Editing a nanobody against a PucR family regulator

The target, from an Actinomycetes PucR family transcriptional regulator: MSPSKDLLRTAEVFLDAGGVASIAAAHLHVHRTTLYYRLSRITETTGLDLQDGLDRLTLHLAIKAAKVCGYL

The starting nanobody: QVQLVESGGGLVQPGGSLRLSCVASGFTISSFDVNWFRQAPGKEREFVAGVYGRTGATYYADSVKGRFTVSRDDAKNTVYLQMNSLKPEDTGVYYCKRLPGRYDPDLWGQGTQVTVSS

Structure prediction before any mutation:
Amino acid sequence: MSPSKDLLRTAEVFLDAGGVASIAAAHLHVHRTTLYYRLSRITETTGLDLQDGLDRLTLHLAIKAAKVCGYL
Amino acid sequence: QVQLVESGGGLVQPGGSLRLSCVASGFTISSFDVNWFRQAPGKEREFVAGVYGRTGATYYADSVKGRFTVSRDDAKNTVYLQMNSLKPEDTGVYYCKRLPGRYDPDLWGQGTQVTVSS
């Protein structure tokens, strides 16, 4: 029912794992192929390239800031 | 000039196979994520399969897993979609899309028609 919340959690877990797909997939309890699909959807939705260090920082910071400020 | 050109579509019978090509010009295809989408008549475009940037990892929609395979040939700057065991519900226009990068907007190909009918 909340696909955007699943994508947001996936992004946070992936970024918290330092961009290591195998670690993120394990924490999310999904197959690696599902993780890569979700990462592609995150890129489409945000316009941010999750293979780029600055784009990772941008998204990671935005997620953490939003949680601290109570928007998530 | 930056573009993607799809080819390889056509008419096939159910159970048949087709191989689509997505040729990139003006940029290095392995620097980007590339997804295949399809659009059936009267329906919205849907994700089919893709290849993740520099790792080359592939991923698929549930409806095509085991039947379709994405591959990439960096020397030819091309992404392929091998479609096997085709069904009538696979009919549609197939598009490749370069997902955005930090300095590069997303980019769509023009599409290639795939028709599966008996």

The site spans a helical stretch of the target from T33 to E44, a loop from G47 to D52, and the helix that follows. Both chains are numbered sequentially, without an antibody numbering scheme. Every structure and binding outcome here is a computational prediction, not an assay result.

Q: What does R54E/T58R do in the binder's CDR2 loop?

A: It is a predicted loss. The pair removes one arginine and adds another nearby, along with an acid. Neither this design nor the start has a reliable pose, so contacts cannot say why.

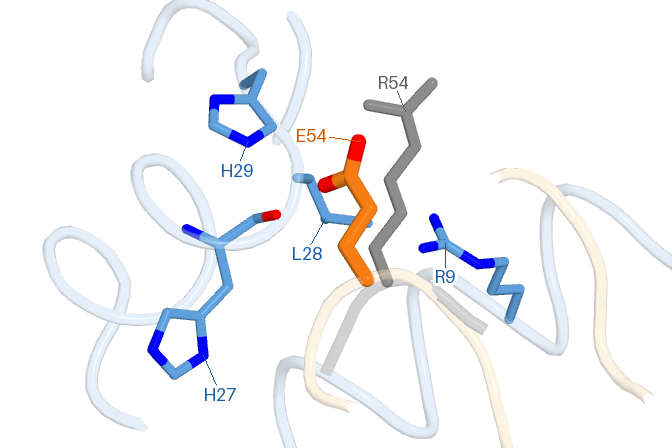
R54E in superimposed models near target R9, H27, L28 and H29, with the old side chain gray, the new one orange and target residues blue. Throughout, dashed lines are the polar contacts of just the one model drawn; the text counts only contacts that most of the models share.

Q: How about Y59Q/L99F, in CDR2 and CDR3?

A: The modelled interaction gets weaker. One loop loses an aromatic ring and the other gains one, with the pose still uncertain.

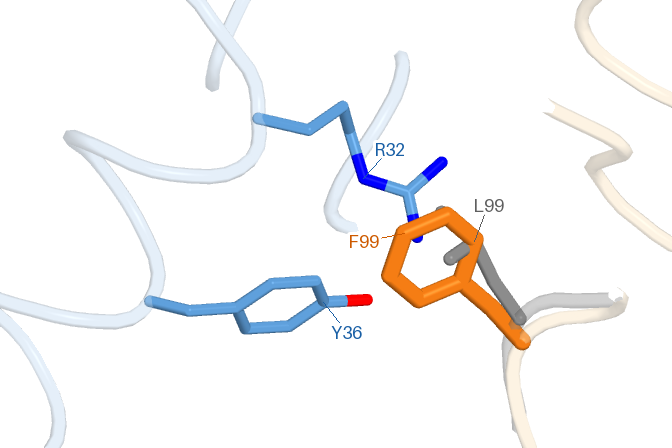
L99F in superimposed models, with target R32 and Y36.

Q: What happens with P100A/R102S in CDR3?

A: It is predicted to bind worse. A rigid proline and a positive charge give way to small residues, and no dependable pose emerges.

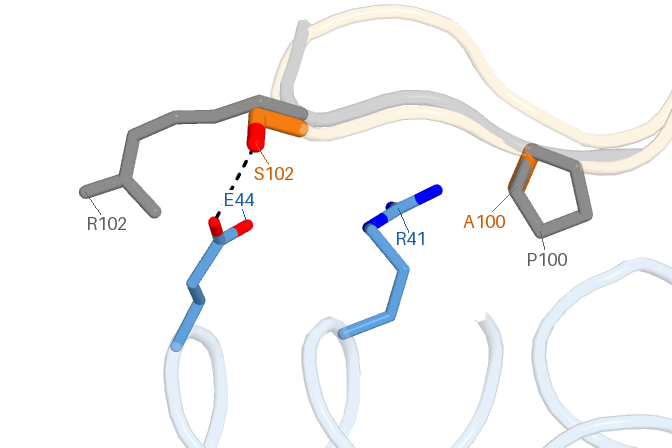
P100A/R102S in superimposed models, with target R41 and E44.

Q: And Y52R in CDR2?

A: Trading this ring for a flexible, charged chain is predicted to be damaging. The binder's placement remains unresolved.

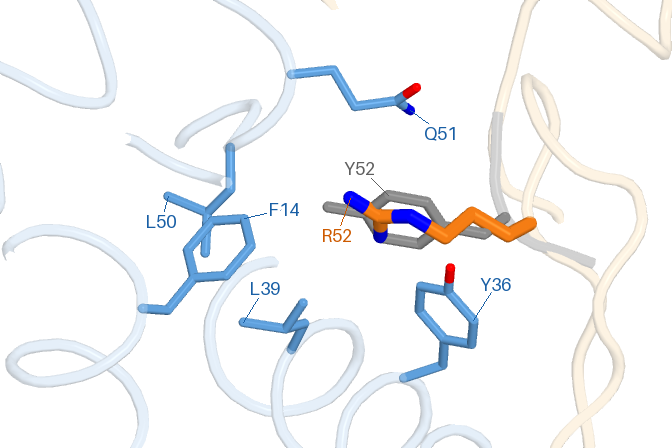
Y52R with target Y36, L39 and Q51.

Q: How does R54S/K97S, in CDR2 and CDR3, fare?

A: It is predicted to bind more weakly. Two positive charges are gone, but without a credible pose neither can be blamed.

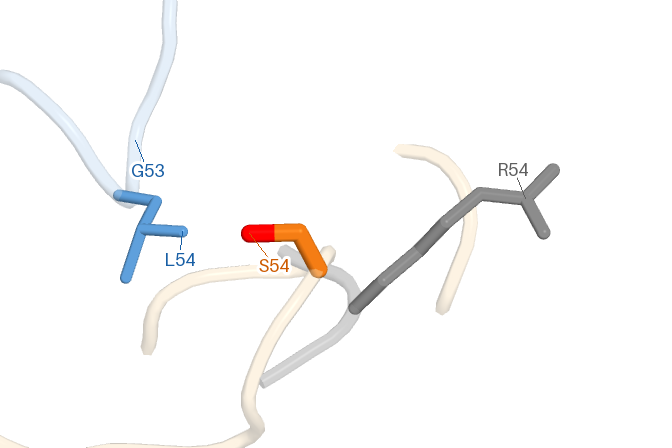
R54S in superimposed models, with target G53 and L54.

Q: What does G53I/A57L do in CDR2?

A: Adding this hydrophobic bulk gives a predicted loss, again with no trustworthy contacts to explain it. The start remains the best design so far.

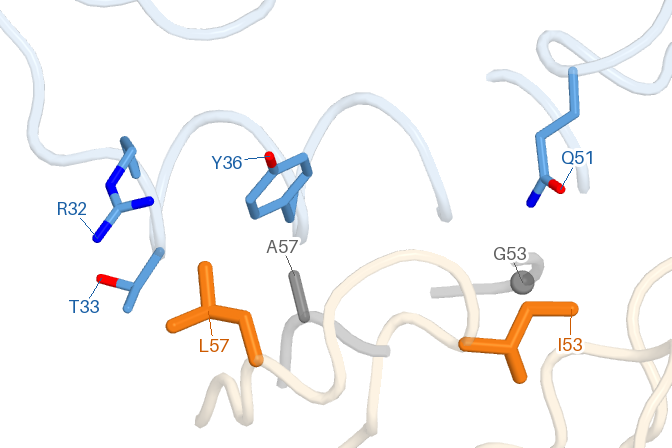
G53I/A57L with target R32, T33, Y36 and Q51.

Q: What about R54K/D104Y, in CDR2 and CDR3?

A: This is a predicted gain, and a well-defined pose appears. Binder K54 rests against target Q51 and makes a backbone hydrogen bond with it, despite lying near the like-charged target R56. Binder Y104 hydrogen-bonds to target D49, which an aspartate might have repelled. This design alone cannot apportion the credit, and both edits carry forward.

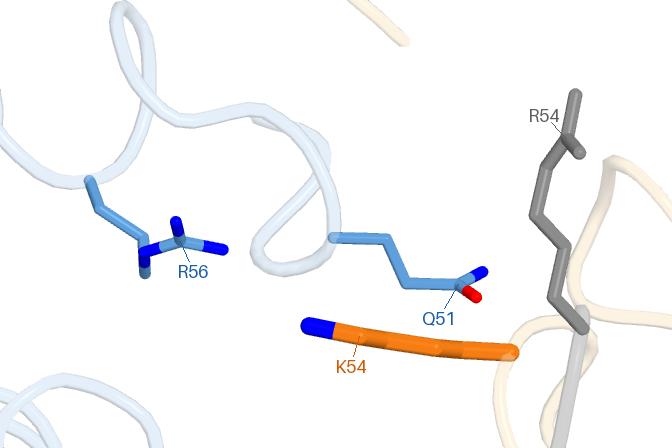
R54K with target Q51 and R56.

Q: What does Y104W do in CDR3?

A: It is predicted to bind worse than the best design so far, and the pose becomes uncertain. Tryptophan is bulkier and lacks the hydroxyl that probably supplies tyrosine's hydrogen bond to target D49, so a ring alone seems insufficient.

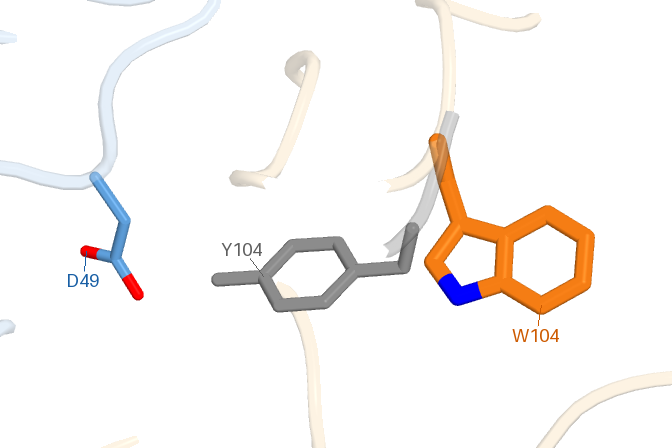
Y104W with target D49.

Q: And R102H, in the same loop?

A: The modelled interaction gets much weaker, and the pose no longer holds. Binder R102 lies against target L54 and D55 and forms a salt bridge with D55. Histidine is shorter and mostly neutral, so it probably offers neither the reach nor the charge.

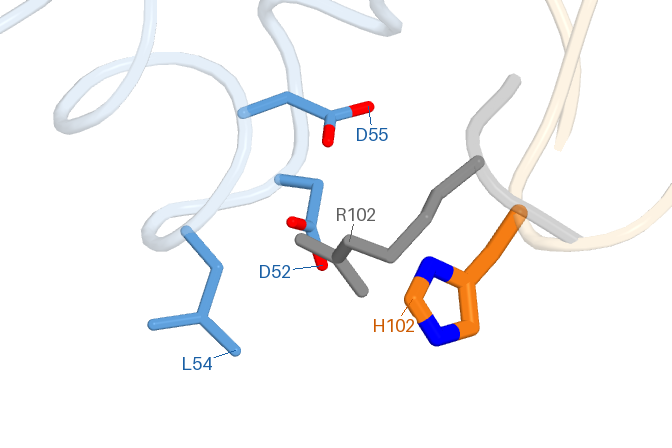
R102H in superimposed models, with target D52, L54 and D55.

Q: How does Y52K/T58I fare in CDR2?

A: It is a large predicted loss, leaving no reliable pose. Binder Y52 sits against target Y36 and Q51, while binder T58 only grazes target T33. Losing the ring is the likelier cause, though the edits are not separated.

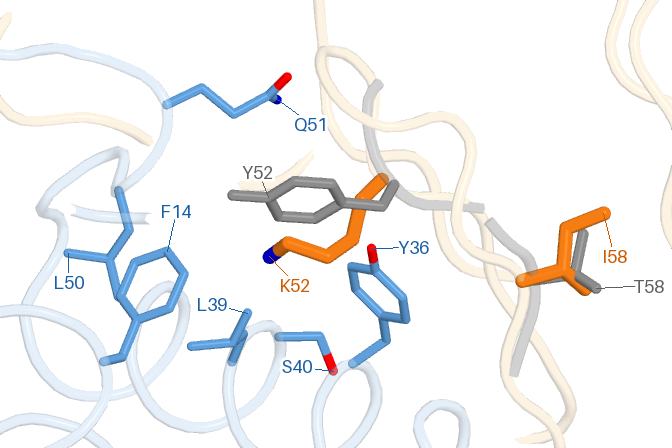
Y52K/T58I in superimposed models, with target Y36, L39, S40 and Q51.

Q: What happens with Y52F?

A: It is predicted to be tolerated, with essentially no change. Phenylalanine keeps the contacts with target Y36 and Q51 and also meets L39, suggesting that the ring matters more than the hydroxyl. The best design so far keeps tyrosine.

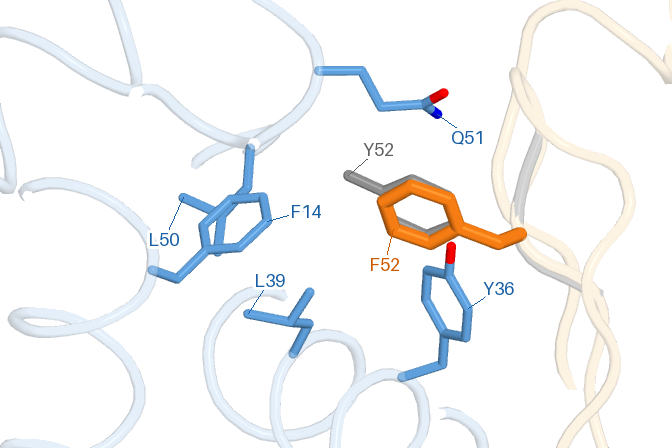
Y52F with target Y36, L39 and Q51.

Q: How about Y59V in CDR2?

A: It is predicted to bind far more weakly, and confidence in the pose is lost. Binder Y59 spreads across target Y36, Y37 and S40, a patch that the short, branched valine probably cannot cover.

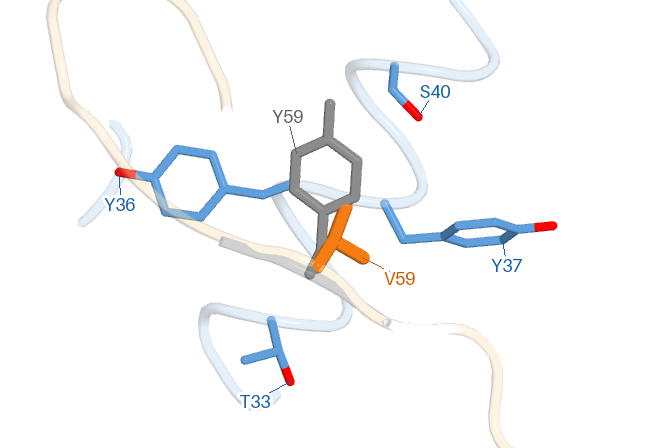
Y59V in superimposed models, with target Y36, Y37 and S40.

Q: What does D33T do in CDR1?

A: It is predicted to bind much more tightly, and it carries forward. Binder D33 hydrogen-bonds to target Q51 but sits near the negative target D49. Threonine merely brushes target S40 and Q51, so the benefit probably comes from removing repulsion.

The neighbors adjust too. Binder S31 gains a backbone hydrogen bond to target Q51, while binder Y52 and K54 stop packing against that residue, and binder R102 loses its packing against target D55. Binder Y52 now lies on target Y36, L39 and S40.

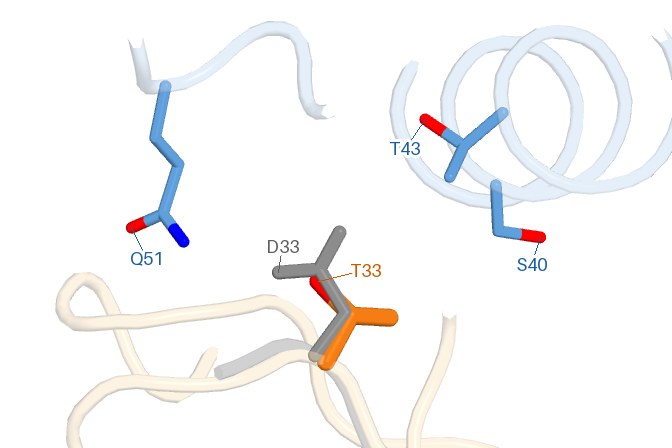
D33T with target S40, T43 and Q51.

Q: What about K54R, which restores the original CDR2 residue?

A: Predicted binding is about the same. Arginine keeps the backbone hydrogen bond to target Q51 and adds some packing there. This suggests that D104Y drove the earlier paired gain, although the comparison now includes D33T. Lysine stays.

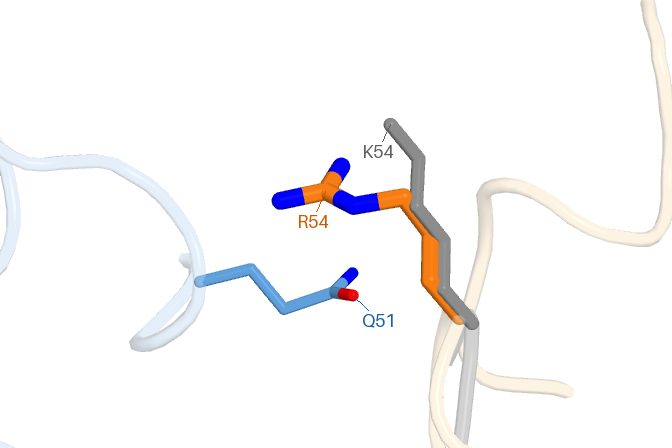
K54R with target Q51.

Q: How does Y52T/G53A fare in CDR2?

A: The modelled interaction gets far weaker. Binder T52 still touches target Y36 but loses L39 and S40, while binder A53, like the glycine, just skims target Q51. Binder S31 and K54 both lose their backbone hydrogen bonds to Q51, and binder Y59 picks up target T33. The smaller residue at 52 is a plausible cause, but G53A may contribute.

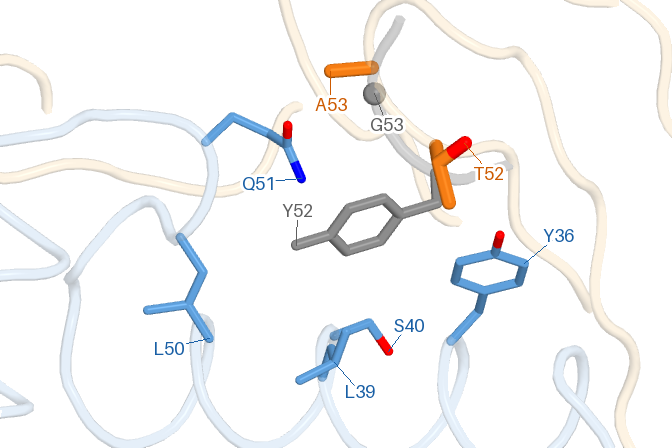
Y52T/G53A with target Y36, L39, S40 and Q51.

Q: And Y52N?

A: It is predicted to be very damaging. Asparagine also keeps target Y36 while losing L39 and S40, and binder S31 loses its bond to target Q51. New contacts, from binder N35, K54 and Y59 to target S40, Q51 and T33 respectively, do not compensate. This lone edit supports the idea that position 52 needs a broad aromatic surface.

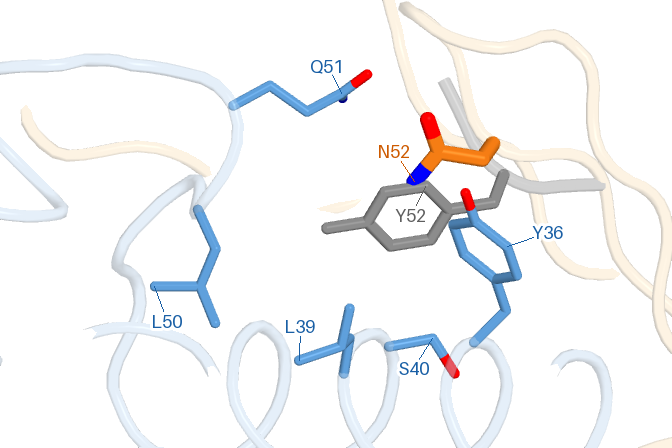
Y52N with target Y36, L39, S40 and Q51.

Q: What happens with S31Y/Y52S, in CDR1 and CDR2?

A: A large predicted loss follows, with no dependable pose. The pair adds bulk where binder S31 bonds to target Q51 and removes the ring covering target Y36, L39 and S40. Either could hurt, though the result fits the other losses of that ring.

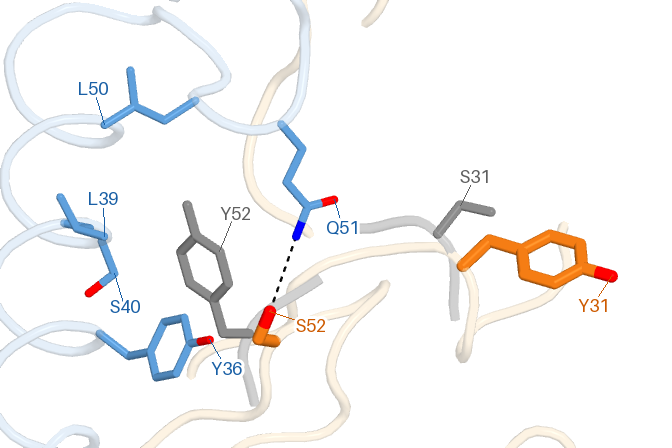
S31Y/Y52S with target Y36, L39, S40 and Q51.

The best design overall is D33T/R54K/D104Y, which has a confidently modelled interface and is predicted to bind far better than the start: QVQLVESGGGLVQPGGSLRLSCVASGFTISSFTVNWFRQAPGKEREFVAGVYGKTGATYYADSVKGRFTVSRDDAKNTVYLQMNSLKPEDTGVYYCKRLPGRYYPDLWGQGTQVTVSS

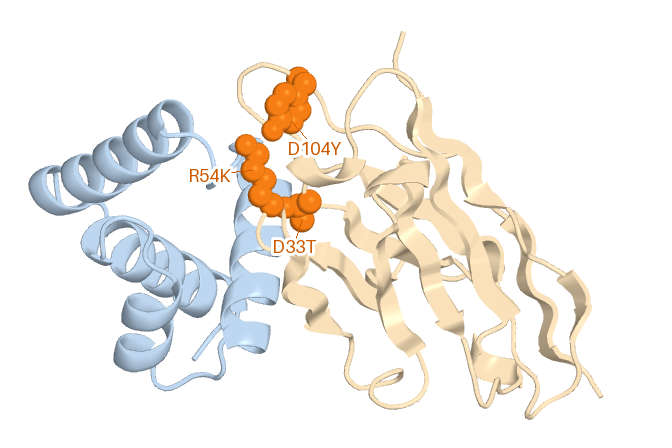
The final complex, with the target pale blue, the binder pale orange and side chains that differ from the start as orange spheres.

On the target's helical face, the predictions favor aromatic rings: tyrosine or phenylalanine at binder 52 against target Y36 and L39, and tyrosine at binder 59 across target Y36, Y37 and S40. Around the target's acids, they favor arginine at binder 102 for D55, tyrosine at 104 to hydrogen-bond with D49, and a neutral threonine at 33. Target Q51 takes backbone hydrogen bonds involving binder S31 and position 54, where lysine and arginine do equally well.

Other modelled contacts are not tested individually. Binder K97 forms a salt bridge with target E44, N35 hydrogen-bonds to it, and F37 and L99 lie against it. Binder P100 meets target T43 and G47, binder F47 meets target Y37, and binder T55 and A57 flank target Y36.

The predictions argue against acidic side chains near target D49, small or charged replacements for binder Y52, valine at 59, histidine at 102 and tryptophan at 104.